# Nanobody variants against a bacterial core-binding (CB) domain-containing protein

Target sequence: MNIRDITKHIKWKEGASDSTKDRTIQRIQAMANAIEIQFPEVRYCNQIKLKHMKYVREAWFDNEGLKPTTMADYTRAMRLMIKALGKERHWFGHLGLVQDPSRGGRRVVSRVTKTRSRNRR

Starting nanobody, numbered sequentially along the chain: QVQLVESGGGMVQPGGSLRLSCAASGFTFFDFIMSWVRRAPGKGPEWVSYIMVFIGITLYADSVKGRFTISRDNAKNTLYLQMNSLKPEDTALYYCAREWNVRSDPDYWGQGTQVTVSS

Computed backbone of the complex, before any changes:
């Protein structure tokens, strides 16, 4: 899947380095690849729906080999991907990605997939 | 610099097993699709299997499904292909390859390792 329709709309944090941008783009490409493999009918970025992002979100927590720092990096990349798709308002709540403003922007904890990870250990 | 080094090829009788390895270096292994591609005598390249290293999703060509298993060791940046129930038609030069996305050609591949299945 060509992700230029996503990456051209990314709003980068002020002062983000080229290497940080490149790593983020690589992670967005990795998530788009997972969607295309699992859902072969999804060939273009505008066909990505909430169910596809839920699949990617769940696959992270089913992968017991991931380090917490790697999960945080992919969660950050997923937020940028969803924002670039214009879906922040509609998808963040369903994916457990809403940041609590009362906590000074602390990162969201996924409540949806936590039980499934334990059931698969 | 990206490097991919295959090993573990050899000669084996029909019904035998081999395990191929691919040592990867010079890139963030976890972020890529890694694949095995084979080239049989007189034929073009044939995709065998790939793995999304990130989430461990695997896919196999129908001709090898149930006999071959792709895997990886993220700590060692190493890709594997366990080949069981080998047939003479599995005879080929096997390449480890790195792919950027599902529909692109590999951007890097190794020298290959020869697998020969014969009586």

All structures and binding changes described here were computed predictions, not measurements.

## 1. p.Ile55Leu

Binder Ile55, in CDR2, rested against target Ala59. Compared with the starting incumbent, the p.Ile55Leu variant was predicted to bind more weakly. Leucine had no reliable pose, so contacts could not explain why moving the side chain's branch point mattered.

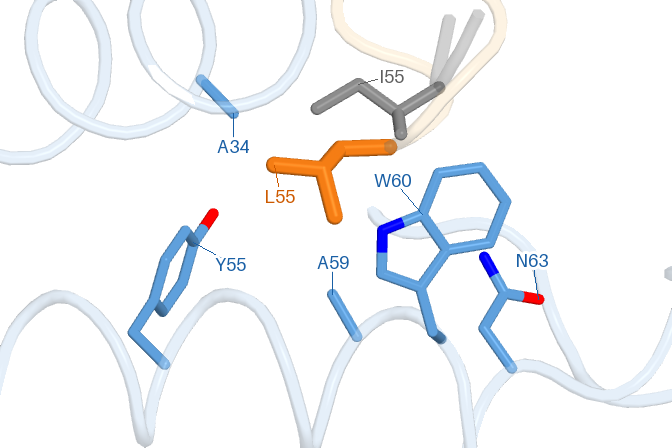
Binder p.Ile55Leu (old side chain gray, new orange) near target Ala34, Tyr55 and Ala59 (blue). Throughout, dashed lines are the polar contacts of just the one model drawn; the description keeps to bonds found in a majority of the models.

## 2. p.Ile57Lys

Binder Ile57, also in CDR2, lay against target Tyr55. With p.Ile57Lys present, predicted binding appeared diminished. The variant's placement was uncertain, though a charged side chain may have been a poor substitute for nonpolar contact with the ring.

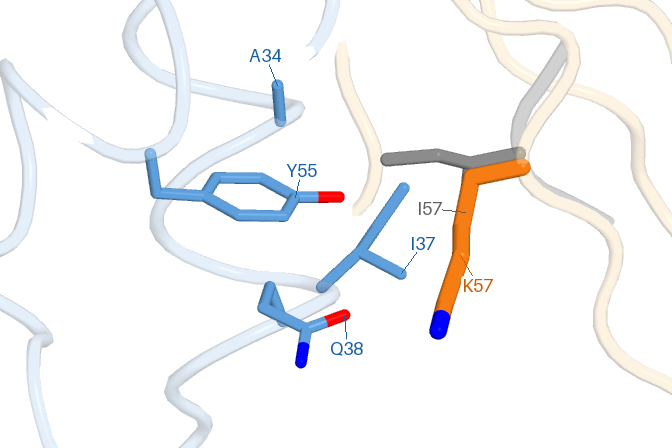
Binder p.Ile57Lys, overlaid on the incumbent's pose, near target Ile37 and Tyr55.

## 3. p.Phe54Tyr

Binder Phe54, in CDR2, touched target Trp60 and Tyr74 and made a backbone hydrogen bond to Asn63. After p.Phe54Tyr, modelled binding was reduced. No dependable pose emerged; the added hydroxyl perhaps lacked a partner in these largely nonpolar surroundings.

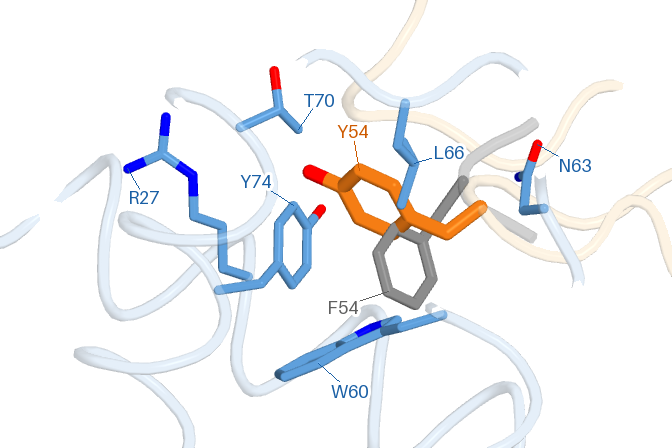
Binder p.Phe54Tyr, overlaid on the incumbent's pose, near target Trp60, Asn63 and Tyr74.

## 4. p.Met52Ile

Binder Met52, in CDR2, lay along a target helix at Asn33, Ala34 and Ile37. The sequence containing p.Met52Ile was predicted to bind more tightly and became the incumbent. Isoleucine still touched Asn33 and Ile37, while binder Ile57 now reached Ala34. A compact, β-branched side chain may have helped the loop settle against the helix.

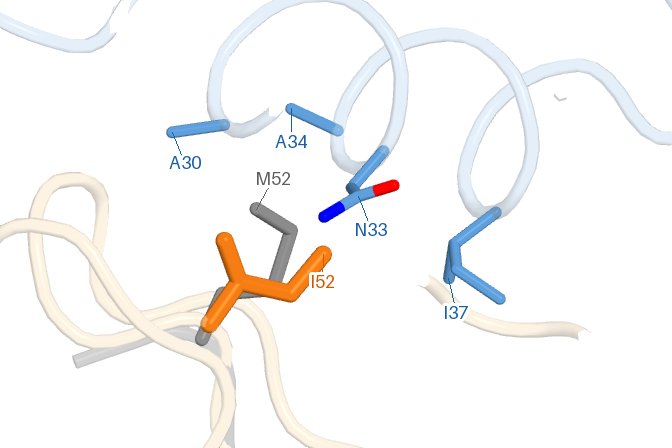
Binder p.Met52Ile beside target Asn33, Ala34 and Ile37.

## 5. p.Asn101Ser

Binder Asn101, in CDR3, contacted target Gln29. Predicted binding moved upward with p.Asn101Ser, and the mutation was carried forward. Serine kept that contact, and neighboring binder Val102 gained a backbone hydrogen bond to target Asn33. The smaller residue possibly let the backbone approach more closely.

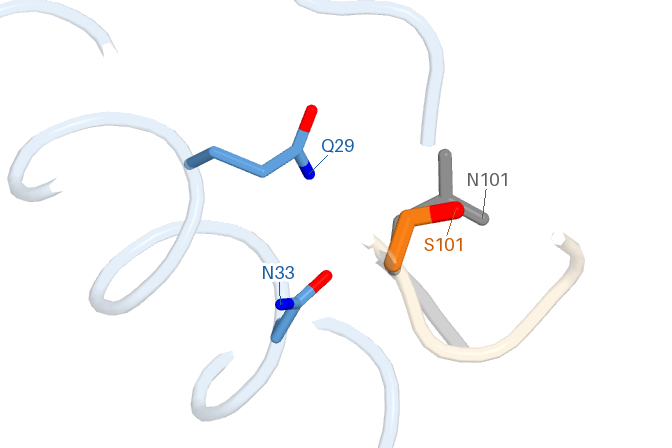
Binder p.Asn101Ser beside target Gln29 and Asn33.

## 6. p.Ile57Lys

In the updated incumbent, Ile57 touched target Ala34, Ile37 and Tyr55. Against this background, the p.Ile57Lys variant was expected to bind more weakly. Lysine retained Ile37 and hydrogen-bonded to target Gln38, but lost Ala34 and Tyr55. The polar bond apparently could not repay the lost packing.

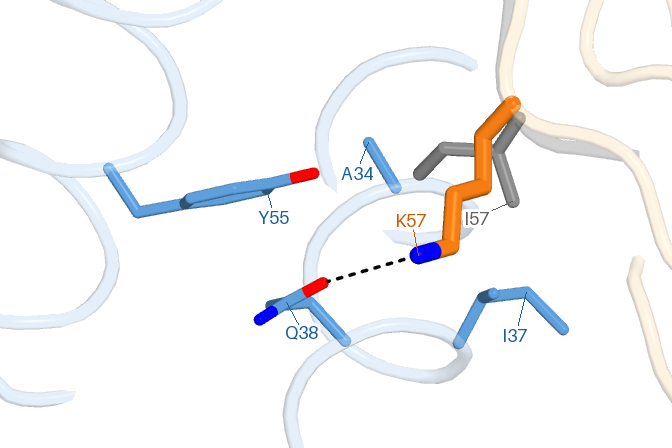
Binder p.Ile57Lys with target Ala34, Ile37, Gln38 and Tyr55.

## 7. p.Ile55Tyr

Binder Ile55 now sat against target Ala34 and Ala59. In the presence of p.Ile55Tyr, computed binding appeared greatly diminished. Tyrosine could not be placed with confidence, but its ring was plausibly too large for the space beside these helical alanines.

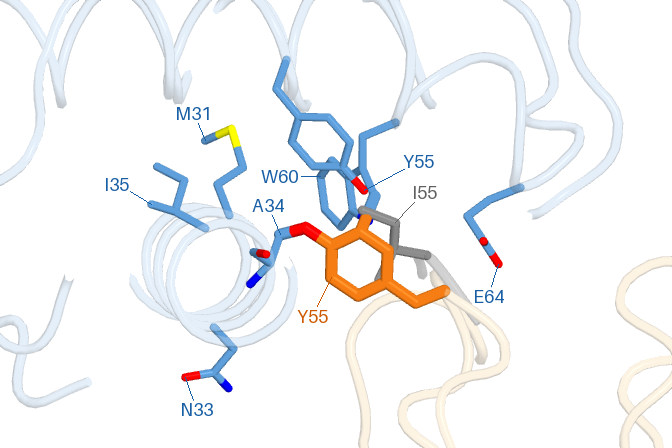
Binder p.Ile55Tyr near target Ala34, Tyr55 and Trp60.

## 8. p.Val102Trp

Binder Val102, in CDR3, contacted target Asn33, Glu36 and Ile37, with a backbone hydrogen bond to Asn33. Binding after p.Val102Trp was predicted to be much reduced. Tryptophan preserved all these contacts, so they did not explain the drop. Accommodating its bulk may have strained the loop.

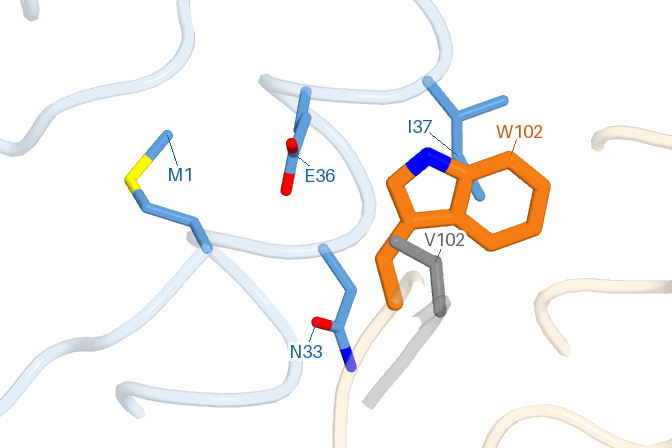
Binder p.Val102Trp beside target Asn33, Glu36 and Ile37.

## 9. p.Phe54Leu

Binder Phe54 now nestled among target Ala30, Met31, Ala34, Val56 and Tyr74, its backbone bonded to Asn63. The sequence containing p.Phe54Leu bound more loosely in the prediction. Leucine kept the bond and touched target Ala30, Trp60 and Tyr74, but lost Met31, Ala34 and Val56. Binder Phe30 also lost Tyr74. Leucine probably filled the pocket less completely than the ring.

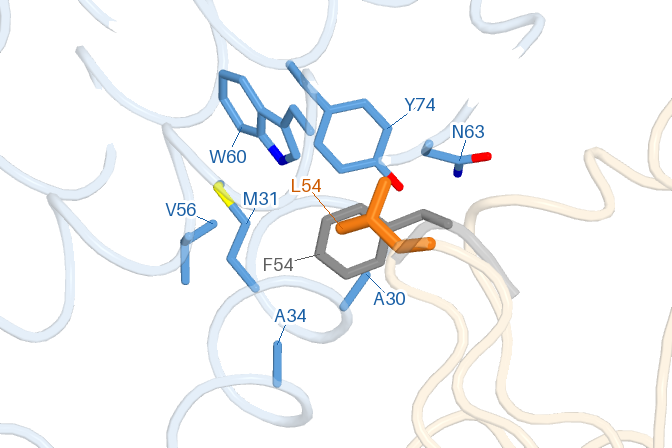
Binder p.Phe54Leu among target Ala30, Met31, Val56, Trp60 and Tyr74.

## 10. p.Phe54Ile

The incumbent's Phe54 occupied that same pocket, reaching target Met31 and Val56. With p.Phe54Ile, predicted binding went sharply downward. Isoleucine held the backbone bond to target Asn63 but leaned only on Leu66 and Tyr74, both of which binder Phe30 lost. It seemingly left the pocket unfilled and disturbed CDR1.

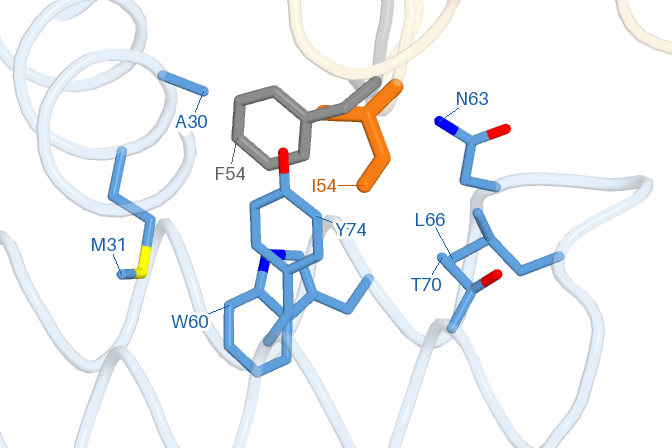
Binder p.Phe54Ile near target Asn63, Leu66 and Tyr74.

## 11. p.Ile55Ala

Binder Ile55 bridged target Ala34 and Ala59. Relative to the incumbent, the p.Ile55Ala variant was modelled as a weaker binder. Alanine only grazed those residues and target Asn63, suggesting that a methyl group was too short to fill the space that isoleucine fitted.

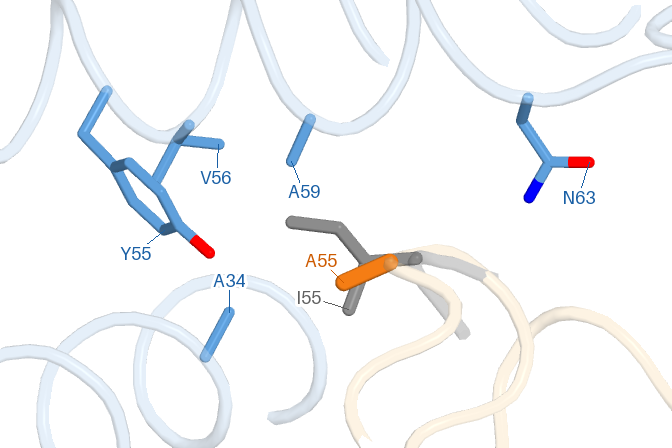
Binder p.Ile55Ala near target Ala34, Ala59 and Asn63.

## 12. p.Phe54Gln

Binder Phe54 placed its ring against nonpolar target residues, including Ala30, Met31 and Val56. With p.Phe54Gln present, predicted binding appeared far weaker. There was no trustworthy pose to inspect, but burying a polar amide in this pocket would probably be costly.

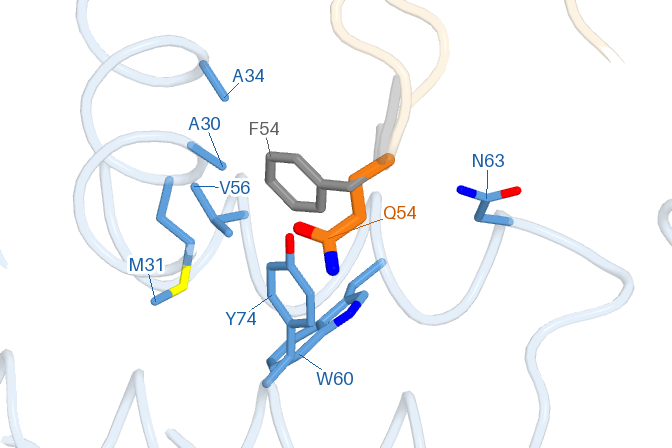
Binder p.Phe54Gln, overlaid on the incumbent's pose, among target Ala30, Met31, Val56 and Tyr74.

## 13. p.Val102Leu

Binder Val102 lay against target Asn33, Glu36 and Ile37. After p.Val102Leu, computed binding was reduced. Leucine touched the same residues, but the backbone hydrogen bond to Asn33 disappeared. The longer side chain may have nudged the loop out of its preferred position.

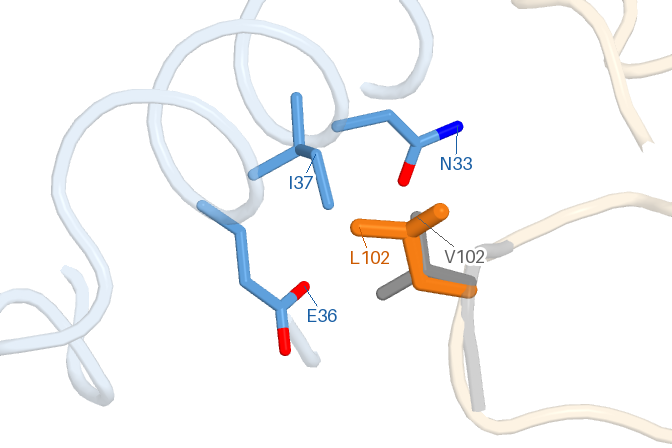
Binder p.Val102Leu beside target Asn33, Glu36 and Ile37.

## 14. p.Trp100Met

Binder Trp100, in CDR3, covered target Ile25, Gln26 and Gln29, hydrogen-bonding to Gln29 and, through its backbone, to Asn33. The sequence containing p.Trp100Met was predicted to bind more tightly and became the incumbent. Methionine gave up Ile25 and Gln29, kept the Gln26 contact and Asn33 bond, and added a backbone hydrogen bond to Gln26. Its slimmer, flexible side chain likely allowed a better backbone fit.

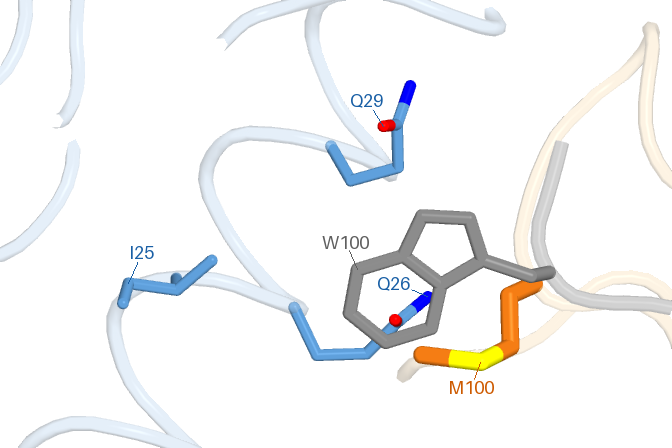
Binder p.Trp100Met beside target Ile25, Gln26 and Gln29.

## 15. p.Ile52Leu

Binder Ile52 rested on target Asn33 and Ile37. The predicted change in binding with p.Ile52Leu was steeply downward. Leucine kept both contacts and added target Ala34, so lost packing was no explanation. Methionine had also touched Ala34, which suggested that β-branching mattered more here than reach.

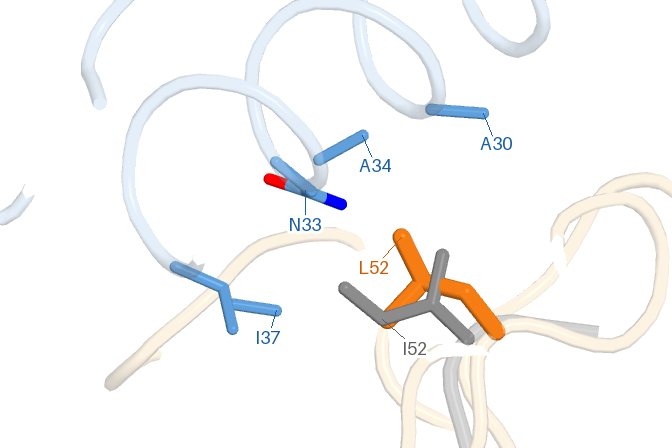
Binder p.Ile52Leu beside target Asn33, Ala34 and Ile37.

## 16. p.Phe32Gln

Binder Phe32, in CDR1, leaned on target Gln26. Versus the incumbent, the p.Phe32Gln variant was expected to bind far more weakly. Its pose was unresolved, leaving the cause uncertain. The ring may have both supported the loop and offered Gln26 a flat surface.

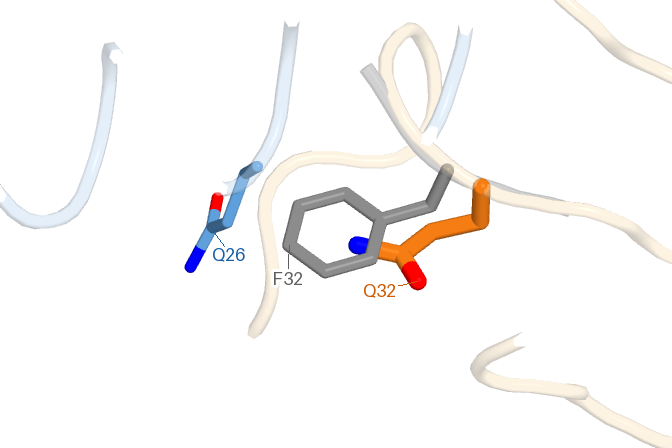
Binder p.Phe32Gln beside target Gln26.

## 17. p.Ile52Trp

Binder Ile52 met the target helix at Asn33 and Ile37. In the presence of p.Ile52Trp, modelled binding appeared greatly diminished. Tryptophan kept those contacts and hydrogen-bonded to the Asn33 backbone. However, binder Asp31, Phe54 and Ile57 lost packing against target Tyr74, Ala30 and Ala34, respectively. The large ring probably wedged its neighbors away.

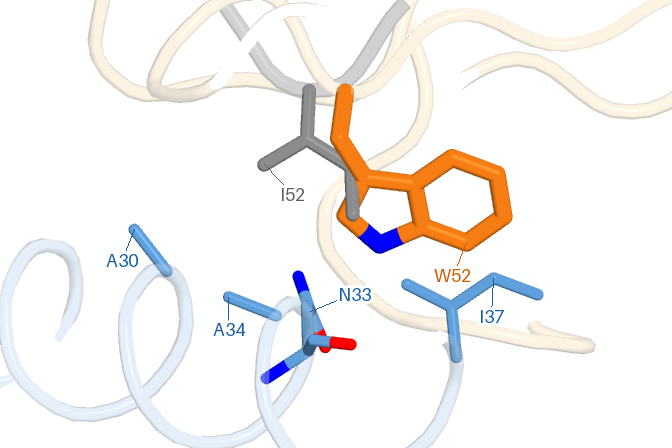
Binder p.Ile52Trp with target Ala30, Asn33, Ala34 and Ile37.

## 18. p.Asp31Ser

Binder Asp31, in CDR1, formed a salt bridge with target Arg27 and a hydrogen bond with Tyr74, packing against both, while its backbone bonded to Gln26. After p.Asp31Ser, predicted binding was much reduced. Serine retained only the Tyr74 hydrogen bond and now rested against Gln26. Binder Phe54 and Ile57 lost target Ala34, and Ile57 also lost target Tyr55. The charge pair may have anchored the wider interface.

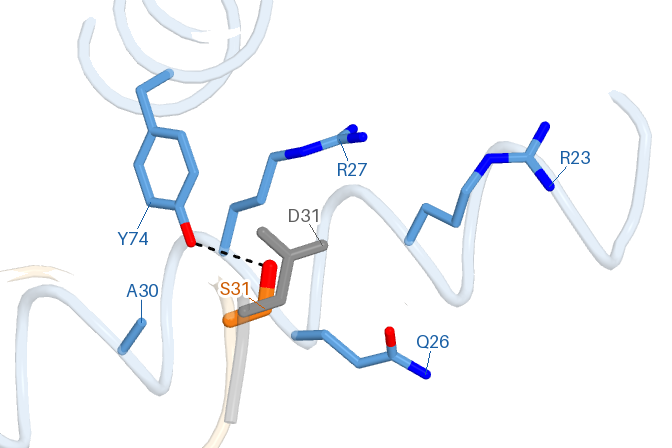
Binder p.Asp31Ser near target Gln26, Arg27 and Tyr74.

## The best variant

The top-ranked design carried p.Met52Ile/p.Trp100Met/p.Asn101Ser. It was predicted to bind far better than the start, with a confidently modelled interface.

Final sequence: QVQLVESGGGMVQPGGSLRLSCAASGFTFFDFIMSWVRRAPGKGPEWVSYIIVFIGITLYADSVKGRFTISRDNAKNTLYLQMNSLKPEDTALYYCAREMSVRSDPDYWGQGTQVTVSS

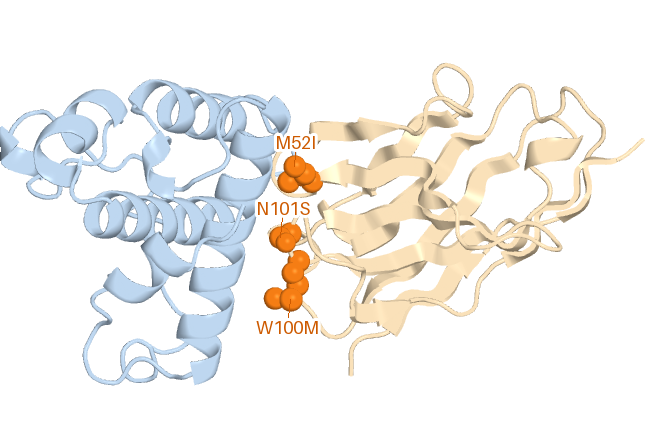
The final complex, with the target pale blue, the binder pale orange and the p.Met52Ile/p.Trp100Met/p.Asn101Ser side chains as orange spheres.

## What the target wanted from a binder

The predictions favored a closely fitted, nonpolar CDR2. Binder Phe54 suited the pocket lined by target Met31, Val56, Trp60 and Tyr74, while isoleucines at binder positions 52, 55 and 57 covered the helical surface around target Ala34, Ile37, Tyr55 and Ala59.

In CDR1, they favored acidic Asp31 opposite target Arg27 and aromatic Phe32 against target Gln26. In CDR3, flexible Met100, small Ser101 and compact Val102 did best, apparently by permitting backbone hydrogen bonds to target Gln26 and Asn33.

The predictions disfavored large rings at binder positions 52, 55 and 102, polar or charged replacements at 32, 54 and 57, shortening at 55, and loss of the charge at 31. Hydrophobicity alone was not enough: leucine fared worse than the incumbent residue at 52, 54, 55 and 102, as did isoleucine at 54, suggesting that each site needed a particular shape.